# Editing a minibinder against an Aquabacter host attachment protein

The target is a host attachment protein from an unclassified Aquabacter, possibly just one domain of it. The binding site centres on an exposed strand and the proline-rich loop that follows, with helices on either side.

Target sequence: MTKITVPWKGWVFLCDGAKALVLENAGDAAHLDLKTIDVAVQPVPPTRALGTDRPGRVHESAGVSRSAVAETDLHAEAEAEFVKEAVDHLEKAAESHGVKHIVVVAPPRALGIVRDHMGASLKARVQGEVAKDLMNLPVGEIEKHLVA

The binder is an 84-residue minibinder.

Starting sequence: PSVEEIIRKILKRISAAFGLPKPERIIISVREISPEQRKQLLEALKEAKELAEKYPDDERAIRLKESFSNMVRDILESEEEANQ

This is the structural model for those sequences.
């Protein structure tokens, strides 16, 4: 396993389909002191119908059975959209704060979305990735997984 | 009012308190939380707990309670650990 370190003022970004955290290390790599900077949540999956401002709806008169498939796709797409928006927020925040060292922590599916969506600026700042679901642990337990 | 209507009211109040564009997505910058915003978070958590207690089999109420509990813990517990 590649050794993961989070230096002083480095960030840890945790993400899944419903929550994201941005933590900053106020300690050093040997004695982590992760402080929550940003929290993002999507507490309940959206129920609002799509097909808003775009003309040319998916449901044309010839098709009748698409609504069940569309609802399943909308739920999965809402989770993927949340992850993408959290990544965009992270990139803007990292640029704004001049952050040069970010470690990404996410379960494998969310990590794949993060990797695929990152712009070049964010990729240059990401120094490590941990494919684990640590989101719901207290911050002190998260620190234990990331200690150098 | 229905569970969904209660949830929507809670989310709209938090969204307004934090100036967020979407009630379905709450984004909070912890270092900028005012005393009033903190009060609104705690009140919303209390409401989410009460809703889940009143409707213990409703998945949306359960998810709202869990989401708000974890969010508030991440914000407040980090400060409490620094003080211990």
């Amino acid at each position: 396993m590649t050794k993961i370190t989070v230096p002083w003022k480095g960030w840890v970004f945790l993400c899944d389909g419903a929550k994201a955290l941005v933590l900053e290390n106020a300690g050093d790599a040997a004695h982590l002191d992760l402080k929550t900077i940003d929290v993002a949540v999507q507490p309940v999956p959206p129920t609002r119908a799509l097909g808003t401002d775009r003309p040319g709806r998916v449901h044309e008169s010839a098709g009748v059975s698409r609504s069940a498939v569309a609802e399943t796709d909308l739920h999965a797409e809402a989770e993927a959209e949340f992850v993408k928006e959290a990544v965009d927020h992270l990139e803007k925040a990292a640029e704004s704060h001049g952050v040069k060292h970010i470690v990404v922590v996410a379960p494998p599916r969310a990590l794949g979305i993060v990797r695929d969506h990152m712009g070049a600026s964010l990729k240059a700042r990401v120094q490590g990735e941990v494919a684990k679901d640590l989101m719901n642990l207290p911050v002190g337990e998260i620190e234990k997984h990331l200690v150098a | 009012p229905s569970v969904e209507e209660i949830i929507r009211k809670i989310l709209k109040r938090i969204s307004a308190a934090f100036g967020l564009p979407k009630p379905e997505r709450i984004i909070i910058s912890v270092r900028e939380i005012s005393p009033e915003q903190r009060k609104q978070l705690l009140e919303a958590l209390k409401e989410a707990k009460e809703l889940a207690e009143k409707y213990p089999d409703d998945e949306r109420a359960i998810r709202l309670k869990e989401s708000f509990s974890n969010m508030v813990r991440d914000i407040l517990e980090s400060e409490e650990e620094a003080n211990q």

All structures and binding outcomes here are computational estimates, and none has been measured.

At the start, binder I26, I28 and V30 form backbone hydrogen bonds with target V41, V39 and I37, pairing strand with strand. The binder's third helix, helix 3, lies alongside. Every edit is to the binder, and each variant is compared with the template, meaning the best design so far.

## Helix 3 and the loop before the strand

R73K changes a helix 3 arginine that hydrogen bonds to the backbone of target N136 and sits near the like charge of target K19. The substitution is predicted to be neutral for affinity. The lysine makes no lasting target contact, which suggests that the hydrogen bond is dispensable or that easing the repulsion offsets its loss. The template keeps R73.

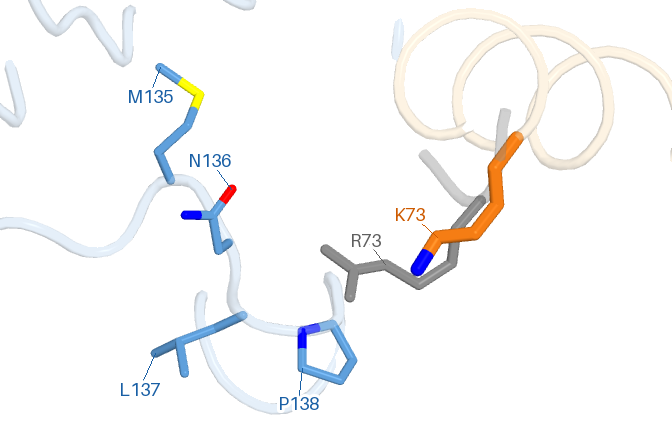
R73K near target M135, N136, L137 and P138, with the old side chain in gray, the new one in orange and target residues in blue. These views use one predicted model apiece and draw its polar contacts as dashes; the text counts only contacts that most of the models share.

Further along helix 3, S78N replaces a serine that only grazes target K35 and T36. With S78N introduced, predicted affinity holds steady. The asparagine rests against target T36 and hydrogen bonds to its backbone, while binder R31 gains a hydrogen bond to target H97. Such bonds may do little more than replace those made with water, and S78 stays.

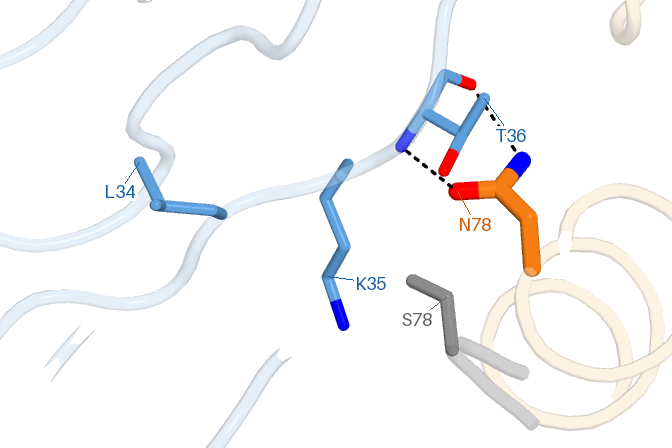
S78N beside target L34, K35 and T36.

E24I alters a binder loop glutamate that brushes target V41, Q42 and P43. In this variant, the binder's modelled hold on the target is weaker. Isoleucine comes no closer. Binder R31 gains contact with target I37, and binder F68 leaves target P43. The contacts offer no clear cause, and the edit is dropped.

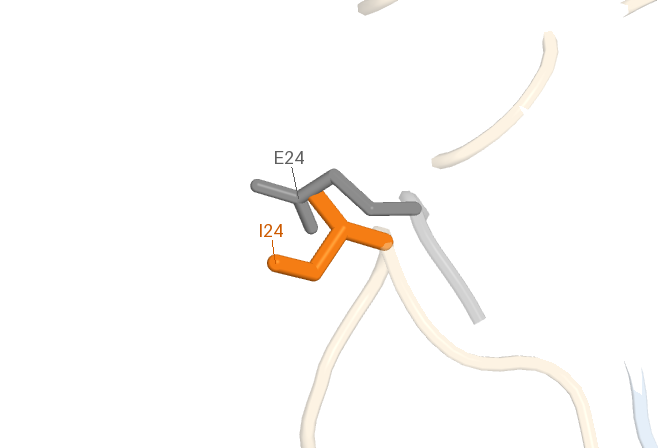
E24I, with no target residue near enough to be drawn.

## Around target V39 to V44

L64Y enlarges a helix 3 leucine that lies against target P43. According to the structural model, it decreases binding. Tyrosine reaches both target P43 and V44, but binder F68 loses P43. The ring may displace its neighbour instead of filling empty space, and L64 stays.

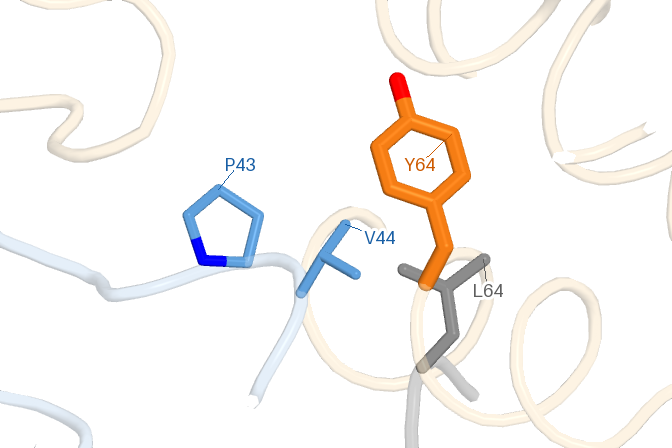
L64Y next to target P43 and V44.

M71L changes the helix 3 methionine that covers target V39 and V41. The predicted consequence is weakened binding. Leucine reaches only V39, and binder L64 and F68 both lose target P43, although binder R31 gains target I37. The shorter, branched side chain may unsettle the helix's packing in this template, so M71 stays.

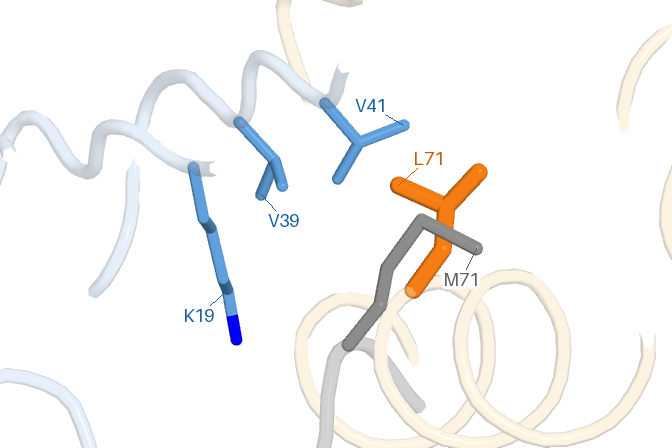
M71L among target K19, V39 and V41.

I28M falls in the binder's strand, where the isoleucine pairs through its backbone with target V39. The substitution is predicted to reduce affinity. The pairing survives, but binder L64 and F68 leave target P43, while binder I26 and S67 take up contact there and R31 meets target I37. Isoleucine, being β-branched, favours strands and may brace this region better than flexible methionine. It stays in the template.

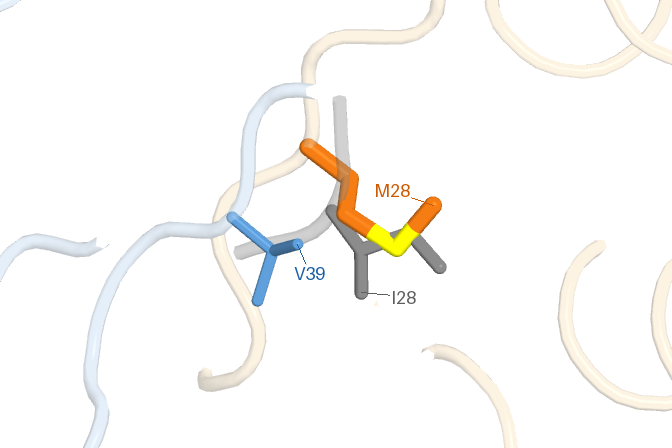
I28M opposite target V39.

## The binder's strand region and the far end of helix 3

R25F replaces a loop arginine that hydrogen bonds to target Q42, lies against target F82 and E85, and forms a salt bridge with the latter. With R25F introduced, predicted affinity rises. The ring packs against target Q42, E81, F82 and E85, and binder R31 gains target I37. Covering the surface around F82 with a nonpolar group is probably worth more than the lost polar bonds. This variant becomes the template.

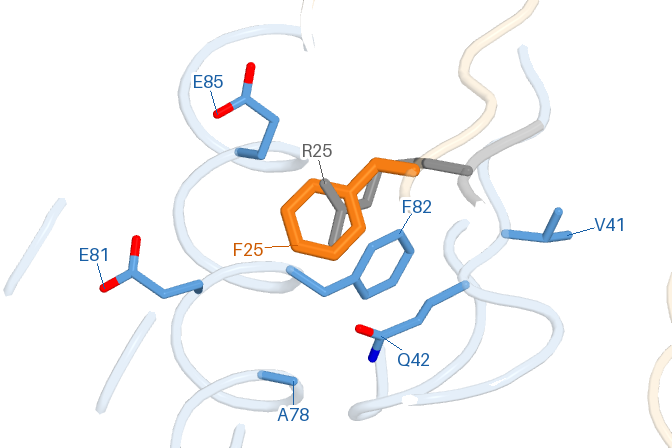
R25F among target V41, Q42, A78, E81, F82 and E85.

S29N/E81R combines two edits. Binder S29, in the strand, hydrogen bonds to target D38, and binder E81, near the end of helix 3, forms a salt bridge with target K35. In this variant, the binder's predicted hold is stronger.

N29 only skims target I37 and D38. R81 forms salt bridges with target D33 and E143, hydrogen bonds to target L34 and K35, and lies against target V139. Binder F25 shifts from target Q42 and E81 toward A40 and A86, binder I27 gains target D38, and binder R31 leaves target I37. Placing a positive charge between acidic residues is a plausible source of the gain, but neither edit is tested alone. Both enter the template.

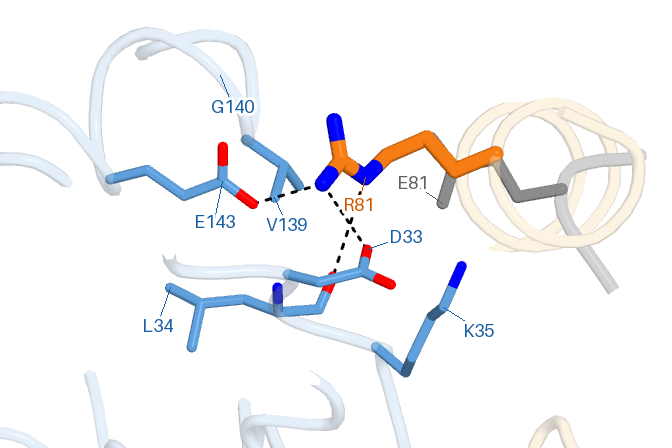
E81R near target D33, L34, K35, V139, G140 and E143, with the old binder laid onto the new pose.

E77F/R81K changes that arginine along with a helix 3 glutamate in slight contact with target P138 and V139. According to the structural model, the pair decreases binding. F77 finds no steady partner. K81 keeps the salt bridges but loses the contacts with target L34, K35 and V139. Lysine may be unable to match arginine's broad hydrogen-bonding tip, though the unpartnered ring could also be responsible. Neither edit is kept.

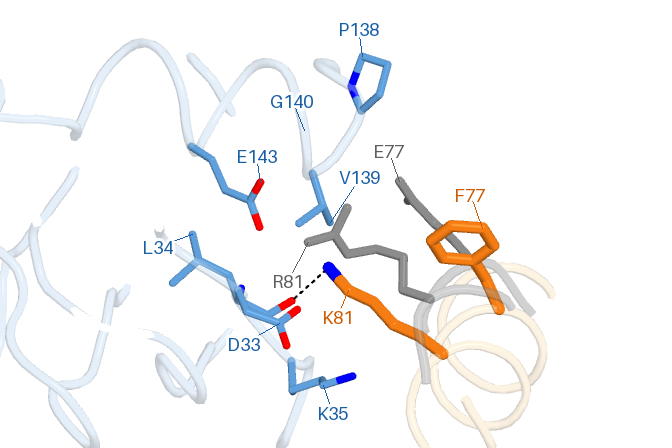
E77F/R81K near target D33, L34, K35, P138, V139, G140 and E143.

S78L returns to the helix 3 serine, which now just reaches target T36. The predicted consequence is greatly weakened binding. Leucine packs against T36, but binder R81 loses its salt bridge to target D33 and its hydrogen bond to target L34. Since the similarly sized asparagine is tolerated in the earlier template, bulk alone is an incomplete explanation. A nonpolar group here may disturb the polar network around R81, and S78 stays.

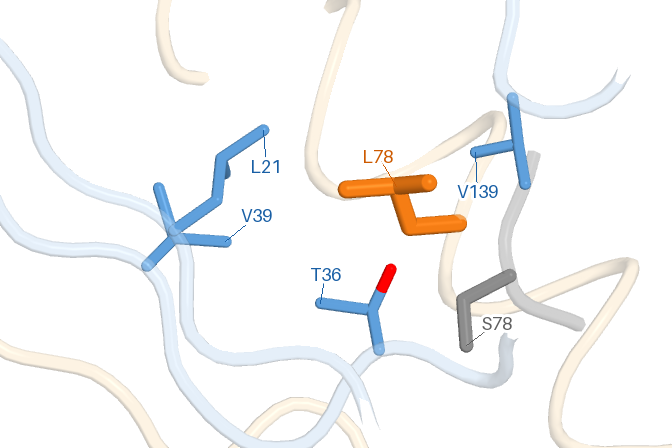
S78L among target L21, T36, V39 and V139.

E59T/E77Y replaces two helix 3 glutamates at the margins of the site, E59 brushing target P45 and E77 brushing target P138 and V139. The double substitution is predicted to reduce affinity. T59 has no lasting contact, and Y77 settles on target V139 as binder R81 leaves it. The ring may compete with the arginine, but an effect of E59T cannot be excluded. Both edits are dropped.

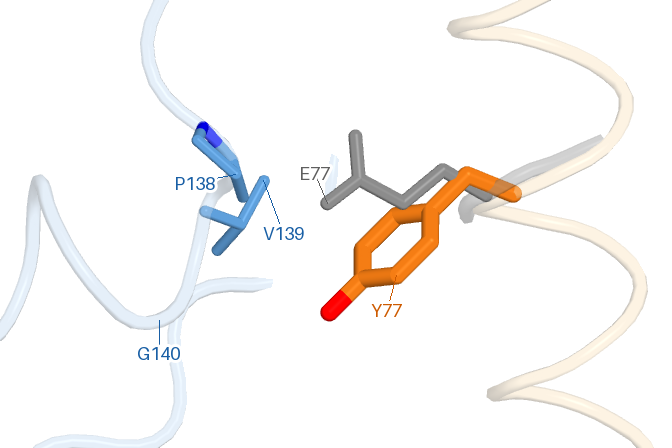
E77Y beside target P138, V139 and G140.

F25L shrinks the loop phenylalanine, now lying against target A40, F82, E85 and A86. With F25L introduced, predicted affinity holds steady. Leucine keeps target F82 and E85 but loses both alanines, and binder I27 leaves target D38. Nonpolar cover near F82 seems to matter more than aromaticity. With no gain, the template keeps F25.

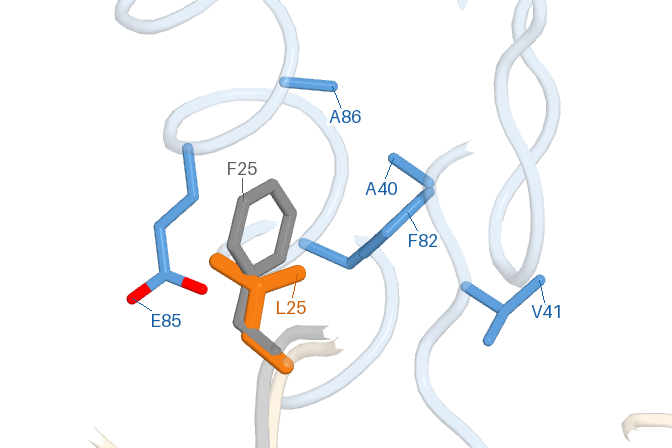
F25L among target A40, V41, F82, E85 and A86.

N29I changes the strand asparagine that skims target I37 and D38. In this variant, the modelled hold is weaker. Isoleucine makes only glancing contact with those residues and target H89. Binder F25 slips back toward target Q42 and E81, and binder I27 leaves target D38. A nonpolar side chain may suit the neighbourhood of acidic D38 less well than serine or asparagine. N29 stays.

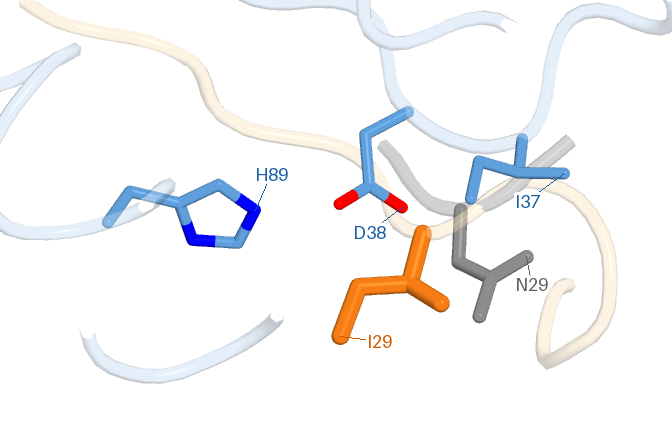
N29I near target I37, D38 and H89.

## The middle of helix 3

S67V replaces a serine tucked against target P43. According to the structural model, it decreases binding. Valine touches target V41 as well as P43, but binder R63 trades its packing on target P45 for a hydrogen bond to the P43 backbone, and binder R81 loses its bond to target L34. A β-branched residue is less comfortable in a helix and may nudge this one out of position. S67 stays.

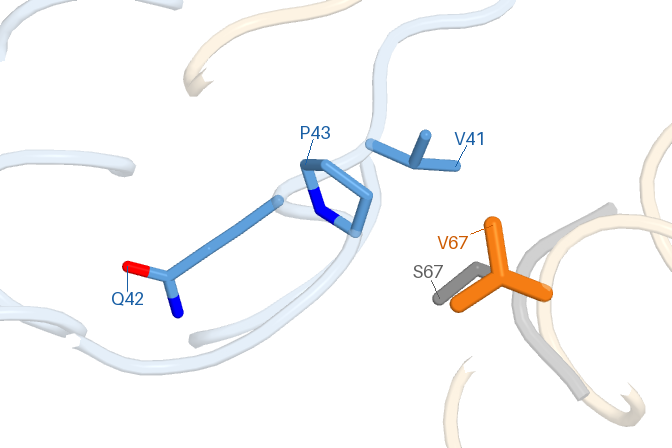
S67V against target V41, Q42 and P43.

N70S shortens an asparagine that bonds to target N136 in the starting design but only grazes target K19 in the current template. The predicted consequence is strengthened binding. Serine sits against K19 and hydrogen bonds to it, while binder E77 gains packing on target P138. The smaller polar side chain probably lets the helix settle more snugly. This variant becomes the template.

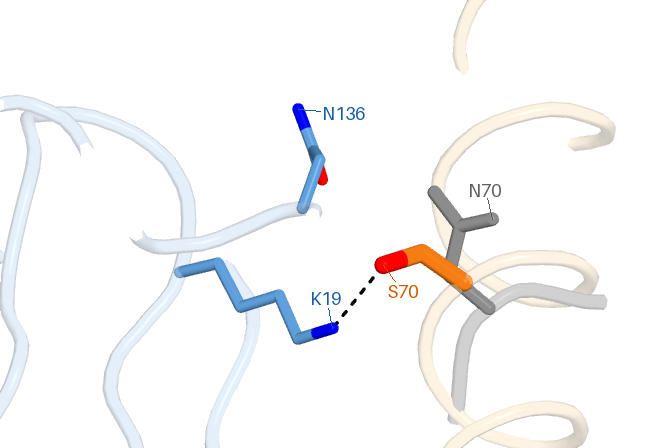
N70S near target K19 and N136.

M71L is now made in this newer template, where the methionine still covers target V39 and V41. This time the substitution is predicted to be neutral. Leucine again reaches only V39, but binder I26 picks up target V41 and binder R60 gains target V44. Neighbours seem to compensate, which suggests that an edit's cost depends on the design around it. M71 is retained.

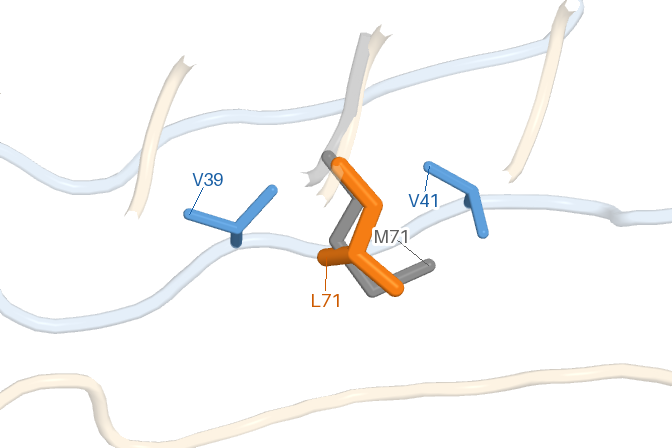
M71L in the newer template, beside target V39 and V41.

D74S changes a helix 3 aspartate that forms a salt bridge with target K19 and rests on target L21. With D74S introduced, predicted affinity holds steady. Serine hydrogen bonds to K19 and touches target V39. With binder S70 also engaging the lysine, a neutral polar partner appears sufficient. The template keeps D74.

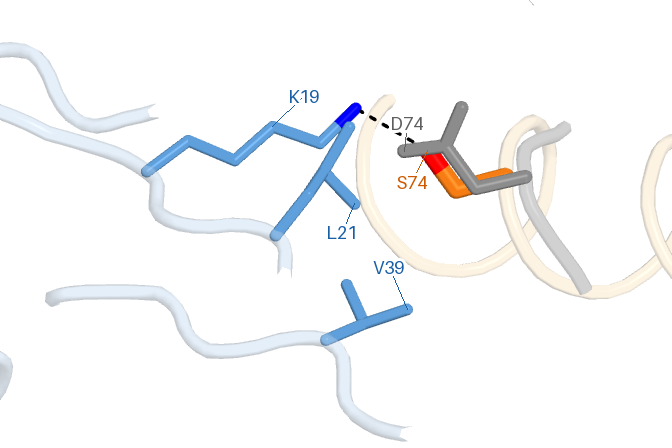
D74S among target K19, L21 and V39.

R63A trims a helix 3 arginine that hydrogen bonds to the backbone of target Q42 and lies along target V44 and P45. In this variant, the predicted hold is unchanged. Alanine keeps only the P45 contact, so the long side chain probably contributes little overall. R63 stays.

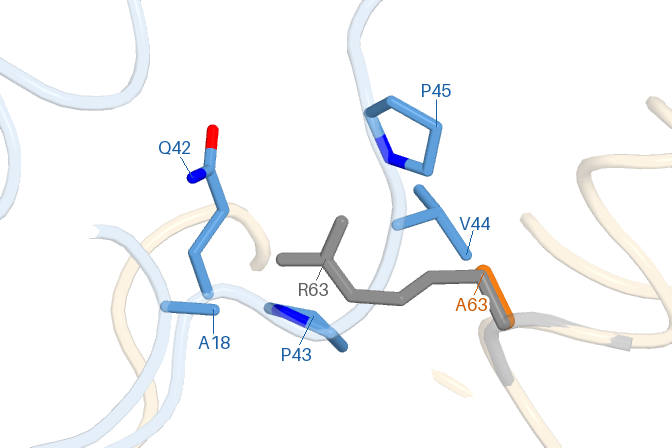
R63A near target A18, Q42, P43, V44 and P45.

## The whole interface

The best design carries R25F/S29N/N70S/E81R. It is predicted to bind far better than the starting design, and its interface is modelled with confidence.

Final sequence: PSVEEIIRKILKRISAAFGLPKPEFIIINVREISPEQRKQLLEALKEAKELAEKYPDDERAIRLKESFSSMVRDILESEERANQ

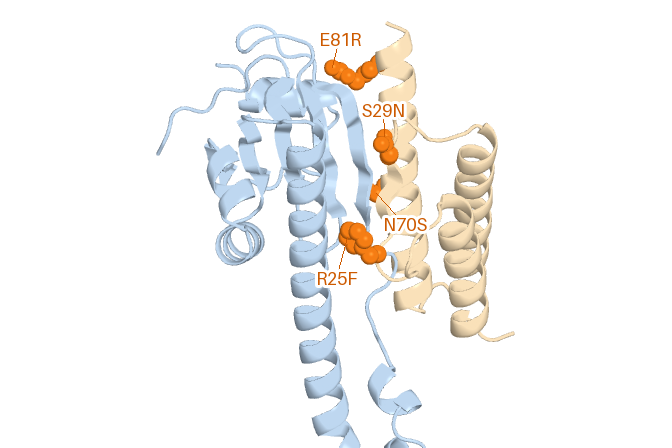
The final complex, with the target in pale blue, the binder in pale orange and side chains that differ from the start as orange spheres.

For this target, the predictions favour a binder strand paired with target I37 to V41 through positions 26, 28 and 30, with isoleucine preferred to methionine at 28. Binder position 25 needs a nonpolar side chain, phenylalanine or leucine, against target F82 and E85. Methionine at binder 71 covers target V39 and V41, and leucine is acceptable only in some settings.

On the polar side, the models favour serine at binder 70 and aspartate or serine at 74, both facing target K19. They also favour arginine at binder 81 between target D33 and E143, although that evidence comes from paired edits. The arginines at binder 63 and 73 appear replaceable.

The predictions argue against tyrosine at binder 64 and valine at 67, where the helix meets target P43, and against isoleucine at binder 24 or 29. Aromatics at binder 77 are suspect but never tested alone. Above all, the models disfavour leucine at binder 78, where a new nonpolar contact comes at the apparent expense of the neighbouring polar network.